Interviewer: The target is a c-type cytochrome from Sphingobacterium: MTVLNVSYTNFSKALFETKCSSCHATGRSASGRWTFSGYISVKDNIAKINNAVLVTKSMPLGSSLSAKEIELLDAWIKRNSPEN

The starting design is a 93-residue minibinder: SSKYDATLERILRAIRKYATDYDKLMDASADLMYLAVKMPPEEFFARRRLIVNVFRRILRRAKKAGNEDIVRLVESILQKLDNLGRYKRRQLQ

Backbone model:
């Protein structure tokens, strides 16, 4: 996939499962702020994700995004975070 | 004193208590990061050294004990605190 066709299904789902679910899955401390439970929950919280990961760069804990992952995540959000 | 101090002290106490428990340390550190993001720049910088020193102590002990999971986690947290500091410095300009 490219910055022109990046989607939840082809990119962001795997990124969040790898980088974000350890704190935001149901029952973890950050789930009270928002819960990672699929596309709808991610879409509903996209502004929080953008702020934490791309703006303040305060998340994720315990891991980091590569430059390519940052580029694709930014592009996906700027494309209005399509599912497919 | 500040409206952030009671919450910060409670969170730092949990971080110290759970310094060798990966999941509980992760949870308490996430609480810390949310609080730190909410702090205005001046409040954050007033407390940055205290916060960083708590994690540096944990890092030193984890390295000595060979606890590689805690080392990786704490190094990541210290990097994120540094990222946040750079963001907050831009807000002061």
């Amino acid at each position: 996939m490219t910055v022109l066709n990046v989607s939840y299904t082809n990119f962001s789902k795997a990124l969040f499962e790898t980088k974000c679910s350890s704190c935001h899955a149901t029952g973890r401390s950050a789930s009270g702020r928002w819960t990672f439970s699929g596309y709808i929950s991610v879409k509903d919280n996209i502004a929080k994700i953008n702020n934490a990961v791309l703006v303040t760069k305060s998340m994720p804990l315990g891991s980091s995004l590569s430059a390519k992952e940052i580029e694709l995540l930014d592009a996906w959000i700027k494309r209005n975070s399509p599912e497919n | 004193s500040s409206k952030y101090d009671a919450t910060l002290e409670r969170i730092l106490r949990a971080i110290r208590k759970y310094a060798t428990d990966y999941d509980k340390l992760m949870d308490a550190s996430a609480d810390l990061m949310y609080l730190a993001v909410k702090m205005p720049p001046e409040e954050f910088f007033a407390r940055r050294r205290l916060i960083v020193n708590v994690f540096r102590r944990i890092l030193r002990r984890a390295k000595k004990a060979g606890n590689e999971d805690i080392v990786r986690l704490v190094e990541s947290i210290l990097q994120k605190l540094d990222n946040l500091g750079r963001y907050k410095r831009r807000q002061l300009q």

Where do they meet?

Designer: Binder helices 2 and 4 lie against the target's stretch from Val55 to Ser64, and helix 2 also reaches its Cys23, Ser29 and Arg33. All structures and binding outcomes here are computed, not measured. Changes are always in the binder, and the residues they touch are the target's.

Interviewer: The first trial combines Arg72→Tyr, Leu73→Met, Ser76→Asn and Ile77→Val in helix 4. Arg72 and Ser76 hydrogen-bond to the Gly62 backbone, while Leu73 and Ile77 rest on Leu61. Is the variant a weaker or stronger partner?

Designer: Apparently neither, in the prediction, so the starting design stays. Asn76 adds hydrogen bonds to the Ser63 backbone and Ser64, but Tyr72 loses its bond, Met73 loses contact and Val77 only grazes Leu61. Gains and losses may cancel.

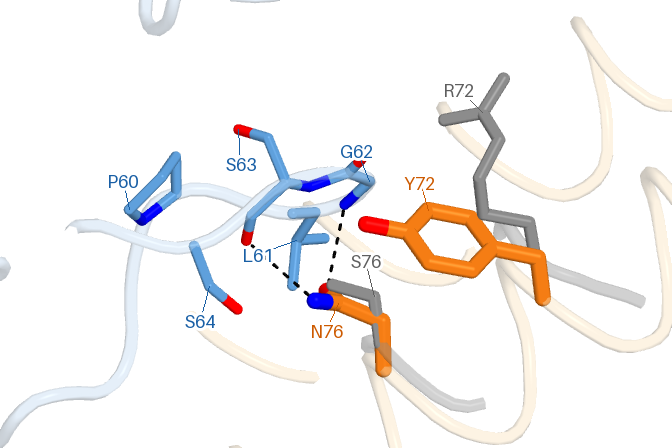
Ser76→Asn and Arg72→Tyr near target Gly62, Ser63 and Ser64, with old side chains gray, new ones orange and target residues blue. Each close-up shows one of several predicted models, with close polar atoms joined by dashes; some don't hold up in repeat predictions, and the text doesn't count them.

Interviewer: In helix 2, Met26 touches Cys23 and Leu61, and Met33 touches Ser58, Met59 and Leu61. What's the likely effect of Met26→Pro with Met33→Lys?

Designer: A large predicted loss, with no reliable placement on the target. Proline may distort the helix, and lysine brings charge to a largely nonpolar patch.

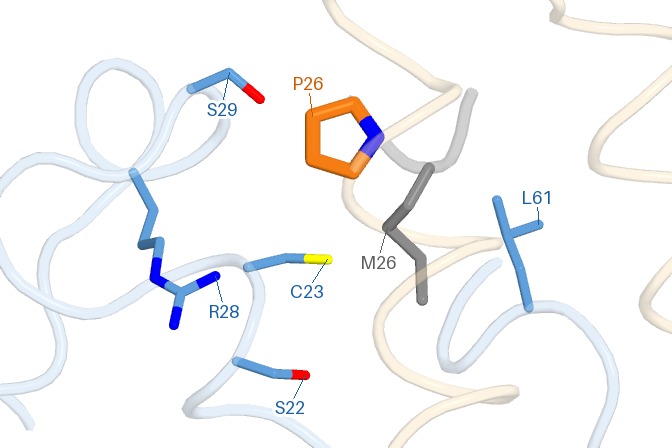
Met26→Pro near target Cys23 and Leu61.

Interviewer: Val37 grazes Asn51, Thr56 and Ser58, Ser76 bonds to Gly62, Ile77 touches Leu61 and Leu84 touches Thr56. Do Val37→Leu, Ser76→Tyr, Ile77→Leu and Leu84→Ser leave binding unchanged?

Designer: No, predicted binding falls sharply, and the docking is uncertain. Tyrosine may crowd the loop, while serine offers little packing.

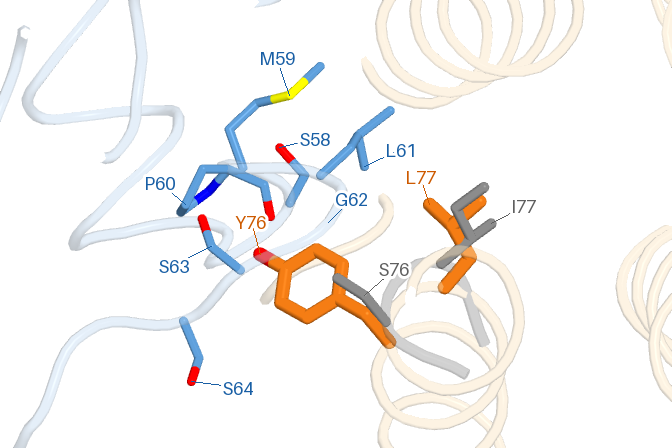
Ser76→Tyr and Ile77→Leu, overlaid on the earlier pose, near target Leu61 and Gly62.

Interviewer: Tyr34 lies against Arg33 and Met59, and Leu84 against Thr56. Is the Tyr34→Asp, Leu84→Asn variant weaker or stronger?

Designer: Predicted to be weaker. Asp34 only brushes Arg33, forming no salt bridge, and Asn84 hardly reaches Thr56. Both sites probably prefer larger, less polar side chains.

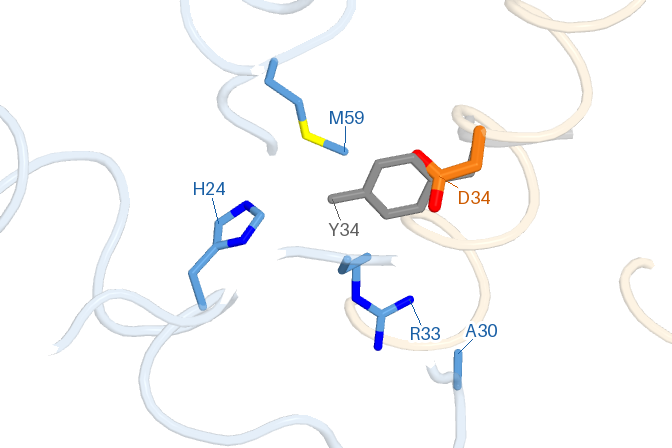
Tyr34→Asp near target Arg33 and Met59.

Interviewer: Glu9, in helix 1, has no steady contact, and Ser76 bonds to Gly62. What should Glu9→Arg with Ser76→Asn do?

Designer: A gain in binding is predicted, making this the best design so far, and both changes carry forward. Asn76 bonds to the Gly62 and Ser63 backbones and to Ser64, though packing loosens at binder Leu73 and Lys80. Its amide, which can donate and accept hydrogen bonds, plausibly suits this loop. Arg9 makes no steady contact, but an indirect contribution remains possible.

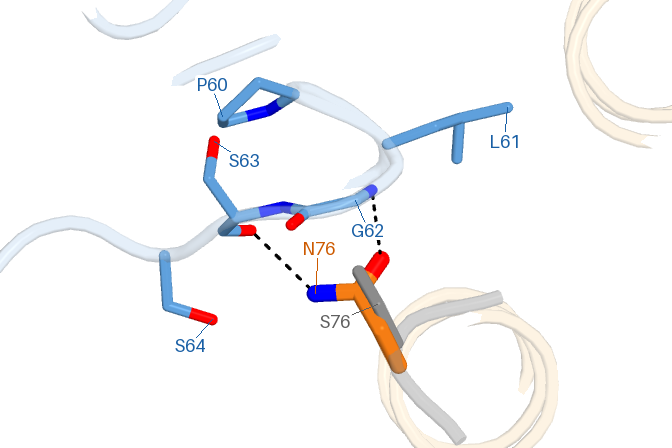
Ser76→Asn near target Gly62, Ser63 and Ser64.

Interviewer: Next come Asp27→Asn, Met33→Thr, Lys80→Phe and Asn83→Asp. Asp27 bonds to Ser29, Met33 touches Ser58 and Met59, Lys80 bonds to the Pro60 and Ser63 backbones, and Asn83 to that of Lys57. Is binding unchanged?

Designer: No, it drops steeply in the model, leaving no dependable pose. Phenylalanine and aspartate side chains cannot donate hydrogen bonds to backbone carbonyls, which may be part of the reason.

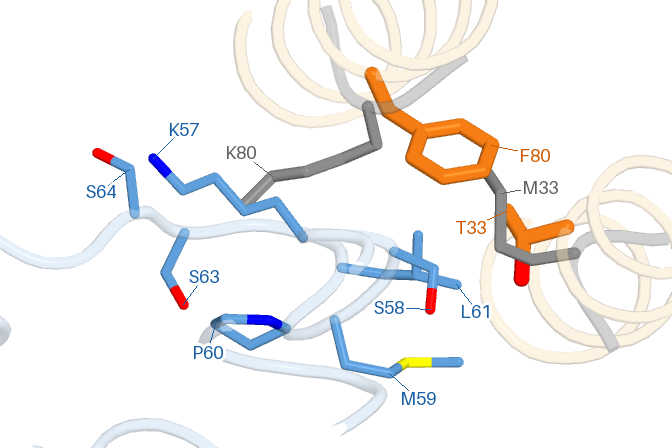
Lys80→Phe and Met33→Thr near target Ser58, Met59 and Pro60.

Interviewer: Binder Ala30 grazes Met59 and Leu61, while Phe45, in helix 3, has no steady contact. Weaker or stronger with Ala30→Ile and Phe45→Leu?

Designer: Neither, by prediction, so they aren't kept. Ile30 reaches target Cys23, Ala30 and Met59, and Leu45 stays off the interface. The extra packing brings no evident benefit here.

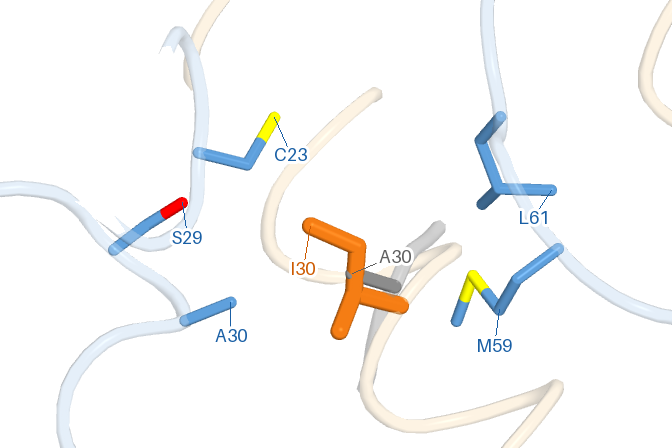
Ala30→Ile near target Cys23, Ala30 and Met59.

Interviewer: Asp23 brushes Arg28, and Asn83 bonds to the Lys57 backbone. What's the likely effect of Asp23→Glu with Asn83→Met?

Designer: A predicted loss. Glu23 still only brushes Arg28, and Met83 touches Lys57 without the hydrogen bond, a plausible cause.

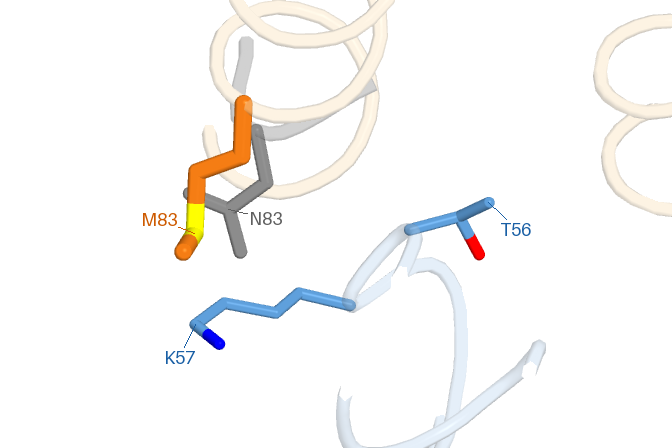
Asn83→Met near target Thr56 and Lys57.

Interviewer: Tyr87 covers Val55 and Thr56, and Arg90 grazes Val55. Do Tyr87→Phe and Arg90→Gly leave binding unchanged?

Designer: Yes, about unchanged in the model, and neither is kept. Phe87 covers the same residues, while Gly90 loses contact. The tyrosine hydroxyl and the arginine both seem dispensable.

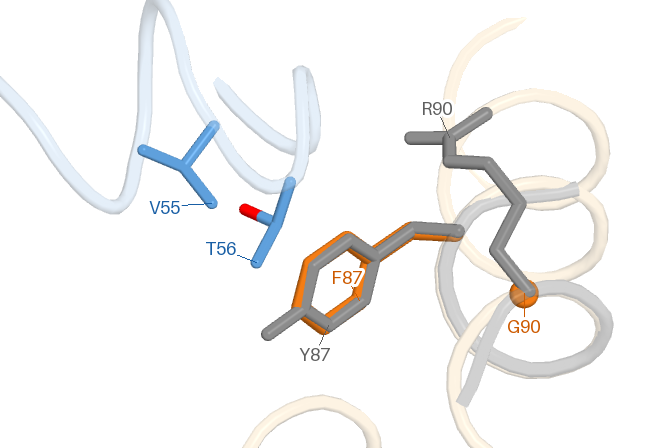
Tyr87→Phe and Arg90→Gly near target Val55 and Thr56.

Interviewer: Now Val37→Leu, Leu73→Glu, Asn76→Gly and Tyr87→Asp. Val37 and Leu73 make only glancing contacts, Asn76 bonds to Gly62, Ser63 and Ser64, and Tyr87 covers Val55 and Thr56. Weaker or stronger?

Designer: Much weaker, the prediction suggests, with no trustworthy arrangement. Losing the amide and the ring could each hurt, and glycine can destabilize a helix.

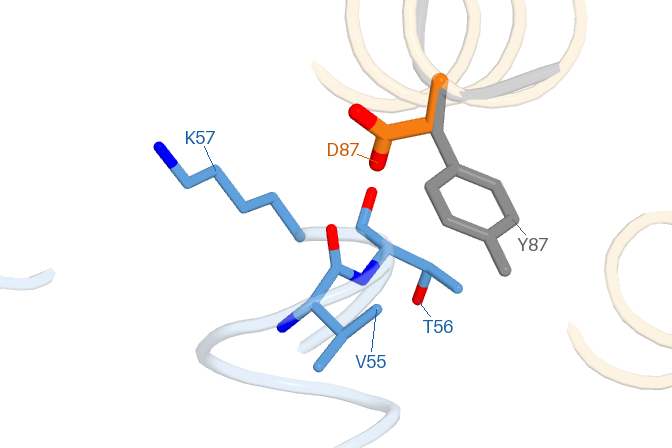
Tyr87→Asp, overlaid on the earlier pose, near target Val55 and Thr56.

Interviewer: Met26 rests on Cys23 and Leu61, and Ile77 now only grazes Leu61. What's expected of Met26→Asn with Ile77→Leu?

Designer: A large predicted loss. Asn26 scarcely reaches either partner, while Leu77 grazes Leu61 as before. That points toward the loss of methionine's long nonpolar chain, though the changes aren't separated.

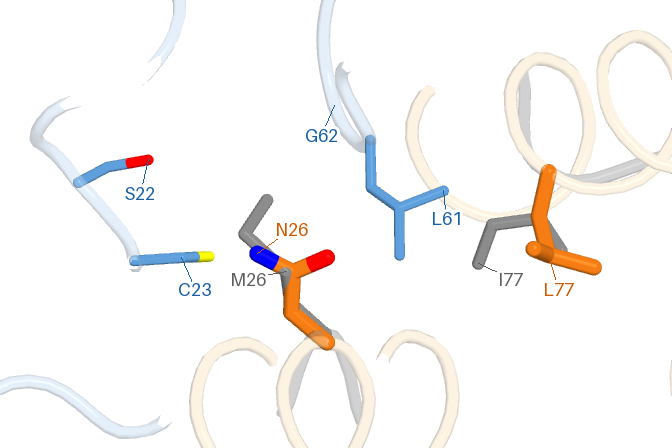
Met26→Asn and Ile77→Leu near target Cys23 and Leu61.

Interviewer: Binder Ala30 brushes Met59 and Leu61, Tyr34 meets Arg33 and Met59, Leu84 meets Thr56, and Tyr87 meets Val55 and Thr56. Does binding hold with Ala30→Val, Tyr34→Lys, Leu84→Pro and Tyr87→Leu?

Designer: No, modelled binding falls heavily, and the placement is unresolved. Lys34 may repel target Arg33, and proline may kink helix 4.

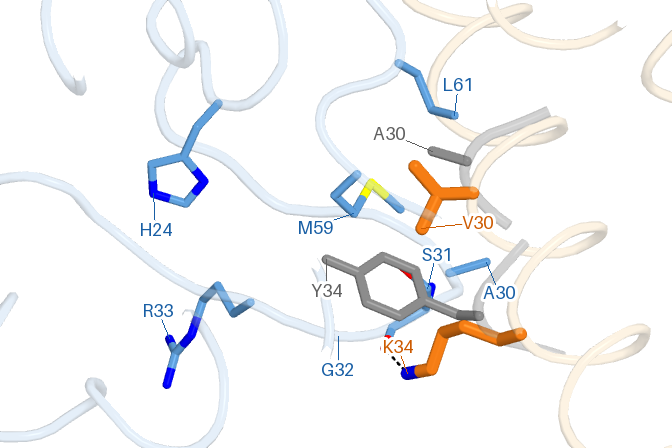
Ala30→Val and Tyr34→Lys near target Arg33 and Met59.

Interviewer: Leu84 and Tyr87 both touch Thr56, and the ring also touches Val55. Weaker or stronger with Leu84→Glu and Tyr87→Phe?

Designer: Far weaker by prediction, without a convincing pose. Phe87 is tolerated alongside Gly90, so suspicion falls on Glu84, which puts charge where leucine packs.

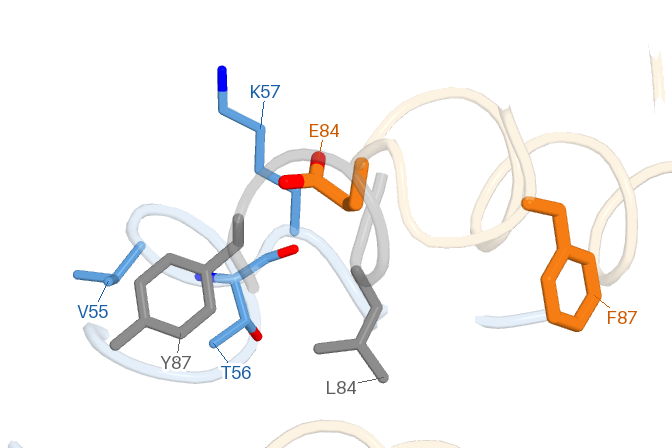
Leu84→Glu and Tyr87→Phe near target Val55 and Thr56.

Interviewer: What about Asp27→Ala, Met33→Gln, Tyr34→Leu and Tyr87→Gln? The old residues touch, respectively, Ser29, Ser58 and Met59, Arg33 and Met59, and Val55 and Thr56.

Designer: Likely a large loss, with the model unsure where the binder sits. Hydrogen bonding and packing are disturbed together, so no single change can be blamed.

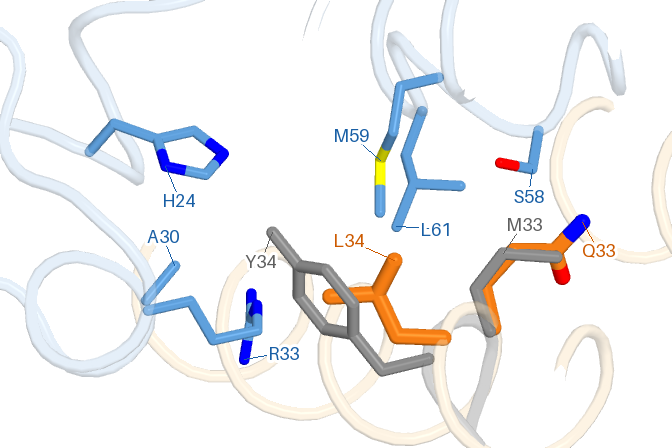
Met33→Gln and Tyr34→Leu near target Arg33, Ser58 and Met59.

Interviewer: Asp31 forms a salt bridge with Arg33, Val37 grazes Thr56 and its neighbors, Ile77 grazes Leu61, and Lys80 bonds to Pro60 and Ser63. Do Asp31→Tyr, Val37→Tyr, Ile77→Arg and Lys80→Glu leave binding unchanged?

Designer: No, a steep fall is predicted, with no credible docking. Tyrosine cannot keep the salt bridge, and glutamate probably suits the loop's carbonyls poorly.

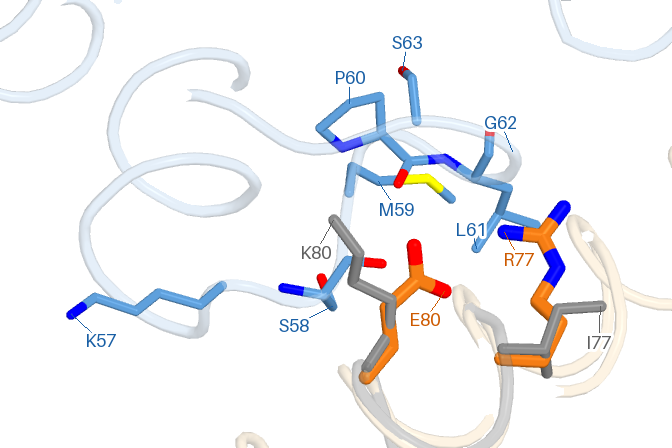
Lys80→Glu and Ile77→Arg, overlaid on the earlier pose, near target Pro60, Leu61 and Ser63.

Interviewer: Take Tyr34→Pro, Leu73→Glu, Asn76→Ser and Tyr87→Phe. Tyr34 meets Arg33 and Met59, Leu73 brushes Gly62, Asn76 bonds along that loop, and Tyr87 covers Val55 and Thr56. Weaker or stronger?

Designer: Predicted to be much weaker, with no settled pose. Ser76 and Phe87 each appear in well-placed designs, so Pro34 disrupting helix 2, or Glu73, seems the likelier cause.

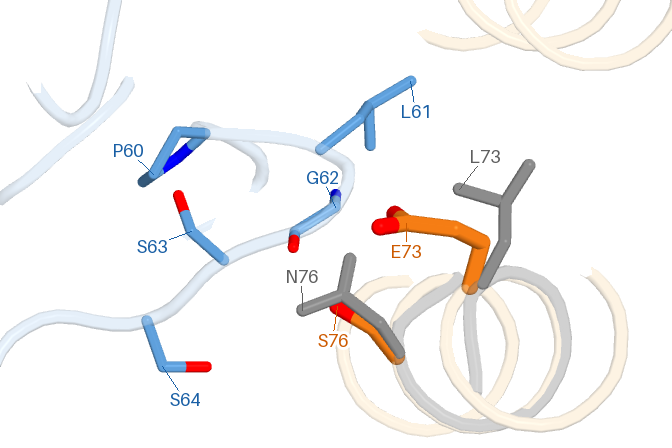
Asn76→Ser and Leu73→Glu, overlaid on the earlier pose, near target Gly62, Ser63 and Ser64.

Interviewer: Tyr22 grazes Gly62, binder Ala30 grazes Met59 and Leu61, and Ile70 and Arg72 have no steady contact here. What's the likely effect of Tyr22→Arg, Ala30→Ile, Ile70→Val and Arg72→Ala?

Designer: A predicted gain, so all four carry forward in the best design so far. Ile30 meets target Cys23 and Ala30, and binder Met33 regains Leu61. Arg22 still only grazes Gly62, while Val70 and Ala72 stay off the interface. Ile30 brings no gain when paired with Leu45, so the contacts don't fully explain this result.

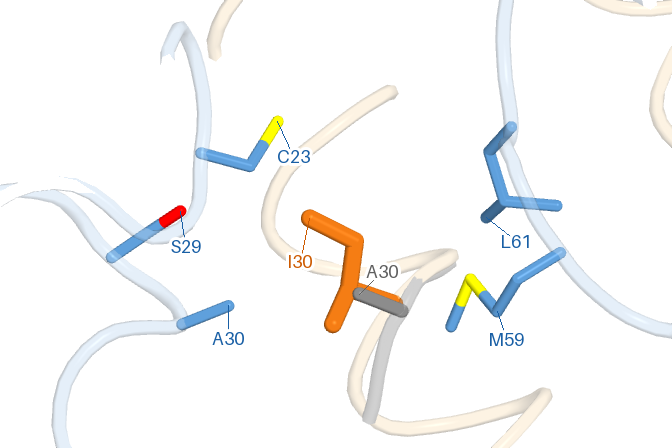
Ala30→Ile near target Cys23, Ala30 and Met59.

Interviewer: Asn76 bonds to Gly62 and Ser63, Ile77 again rests on Leu61, Lys80 bonds to Pro60 and Ser63, and Arg90 brushes Val55. Is binding unchanged by Asn76→Asp, Ile77→Val, Lys80→His and Arg90→His?

Designer: No, predicted binding drops sharply, and the pose is doubtful. Aspartate lacks the amide's donor, and histidine may be too short to replace lysine.

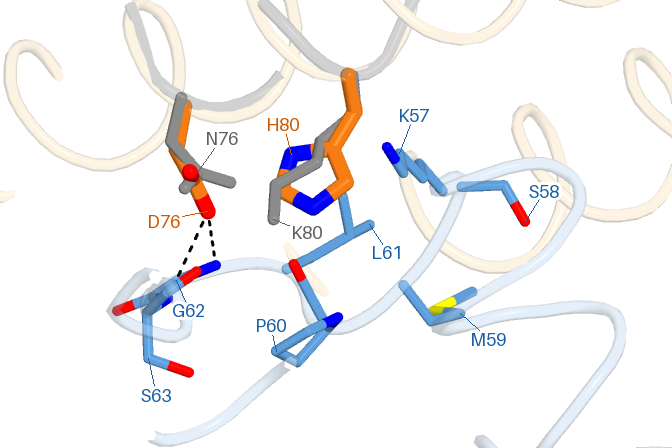
Lys80→His and Asn76→Asp near target Pro60, Gly62 and Ser63.

Interviewer: Which design is best overall?

Designer: The one carrying Glu9→Arg, Tyr22→Arg, Ala30→Ile, Ile70→Val, Arg72→Ala and Ser76→Asn. It is predicted to bind far better than the start, with a confidently modelled interface: SSKYDATLRRILRAIRKYATDRDKLMDASIDLMYLAVKMPPEEFFARRRLIVNVFRRILRRAKKAGNEDVVALVENILQKLDNLGRYKRRQLQ

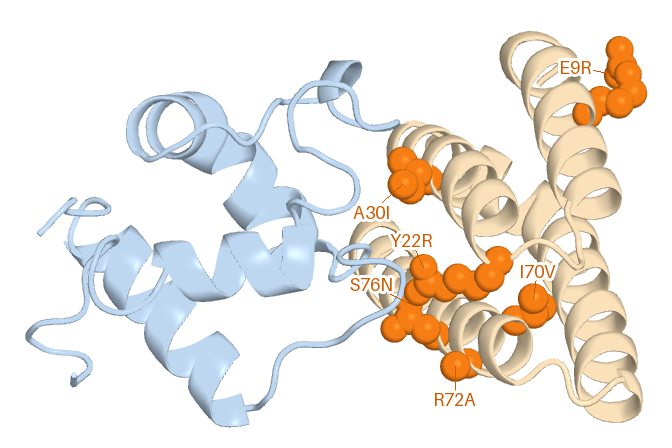
The final complex, with the target pale blue, the binder pale orange and side chains that differ from the start as orange spheres.

Interviewer: What does this target want from a binder?

Designer: The predictions favor nonpolar packing bordered by hydrogen bonds, though grouped changes leave individual roles uncertain. On helix 2, that means methionines at 26 and 33 around target Leu61, tyrosine at 34 against Arg33 and Met59, and aspartates at 27 and 31 for Ser29 and Arg33, with room for isoleucine at 30. On helix 4, they favor Asn76, Lys80 and Asn83 bonding to the target's loop backbone, Ile77 on Leu61, and Leu84 with an aromatic ring at 87 over Val55 and Thr56. They disfavor prolines in these helices, polar or charged replacements at the packing positions, and losing the hydrogen-bond donors that face the loop.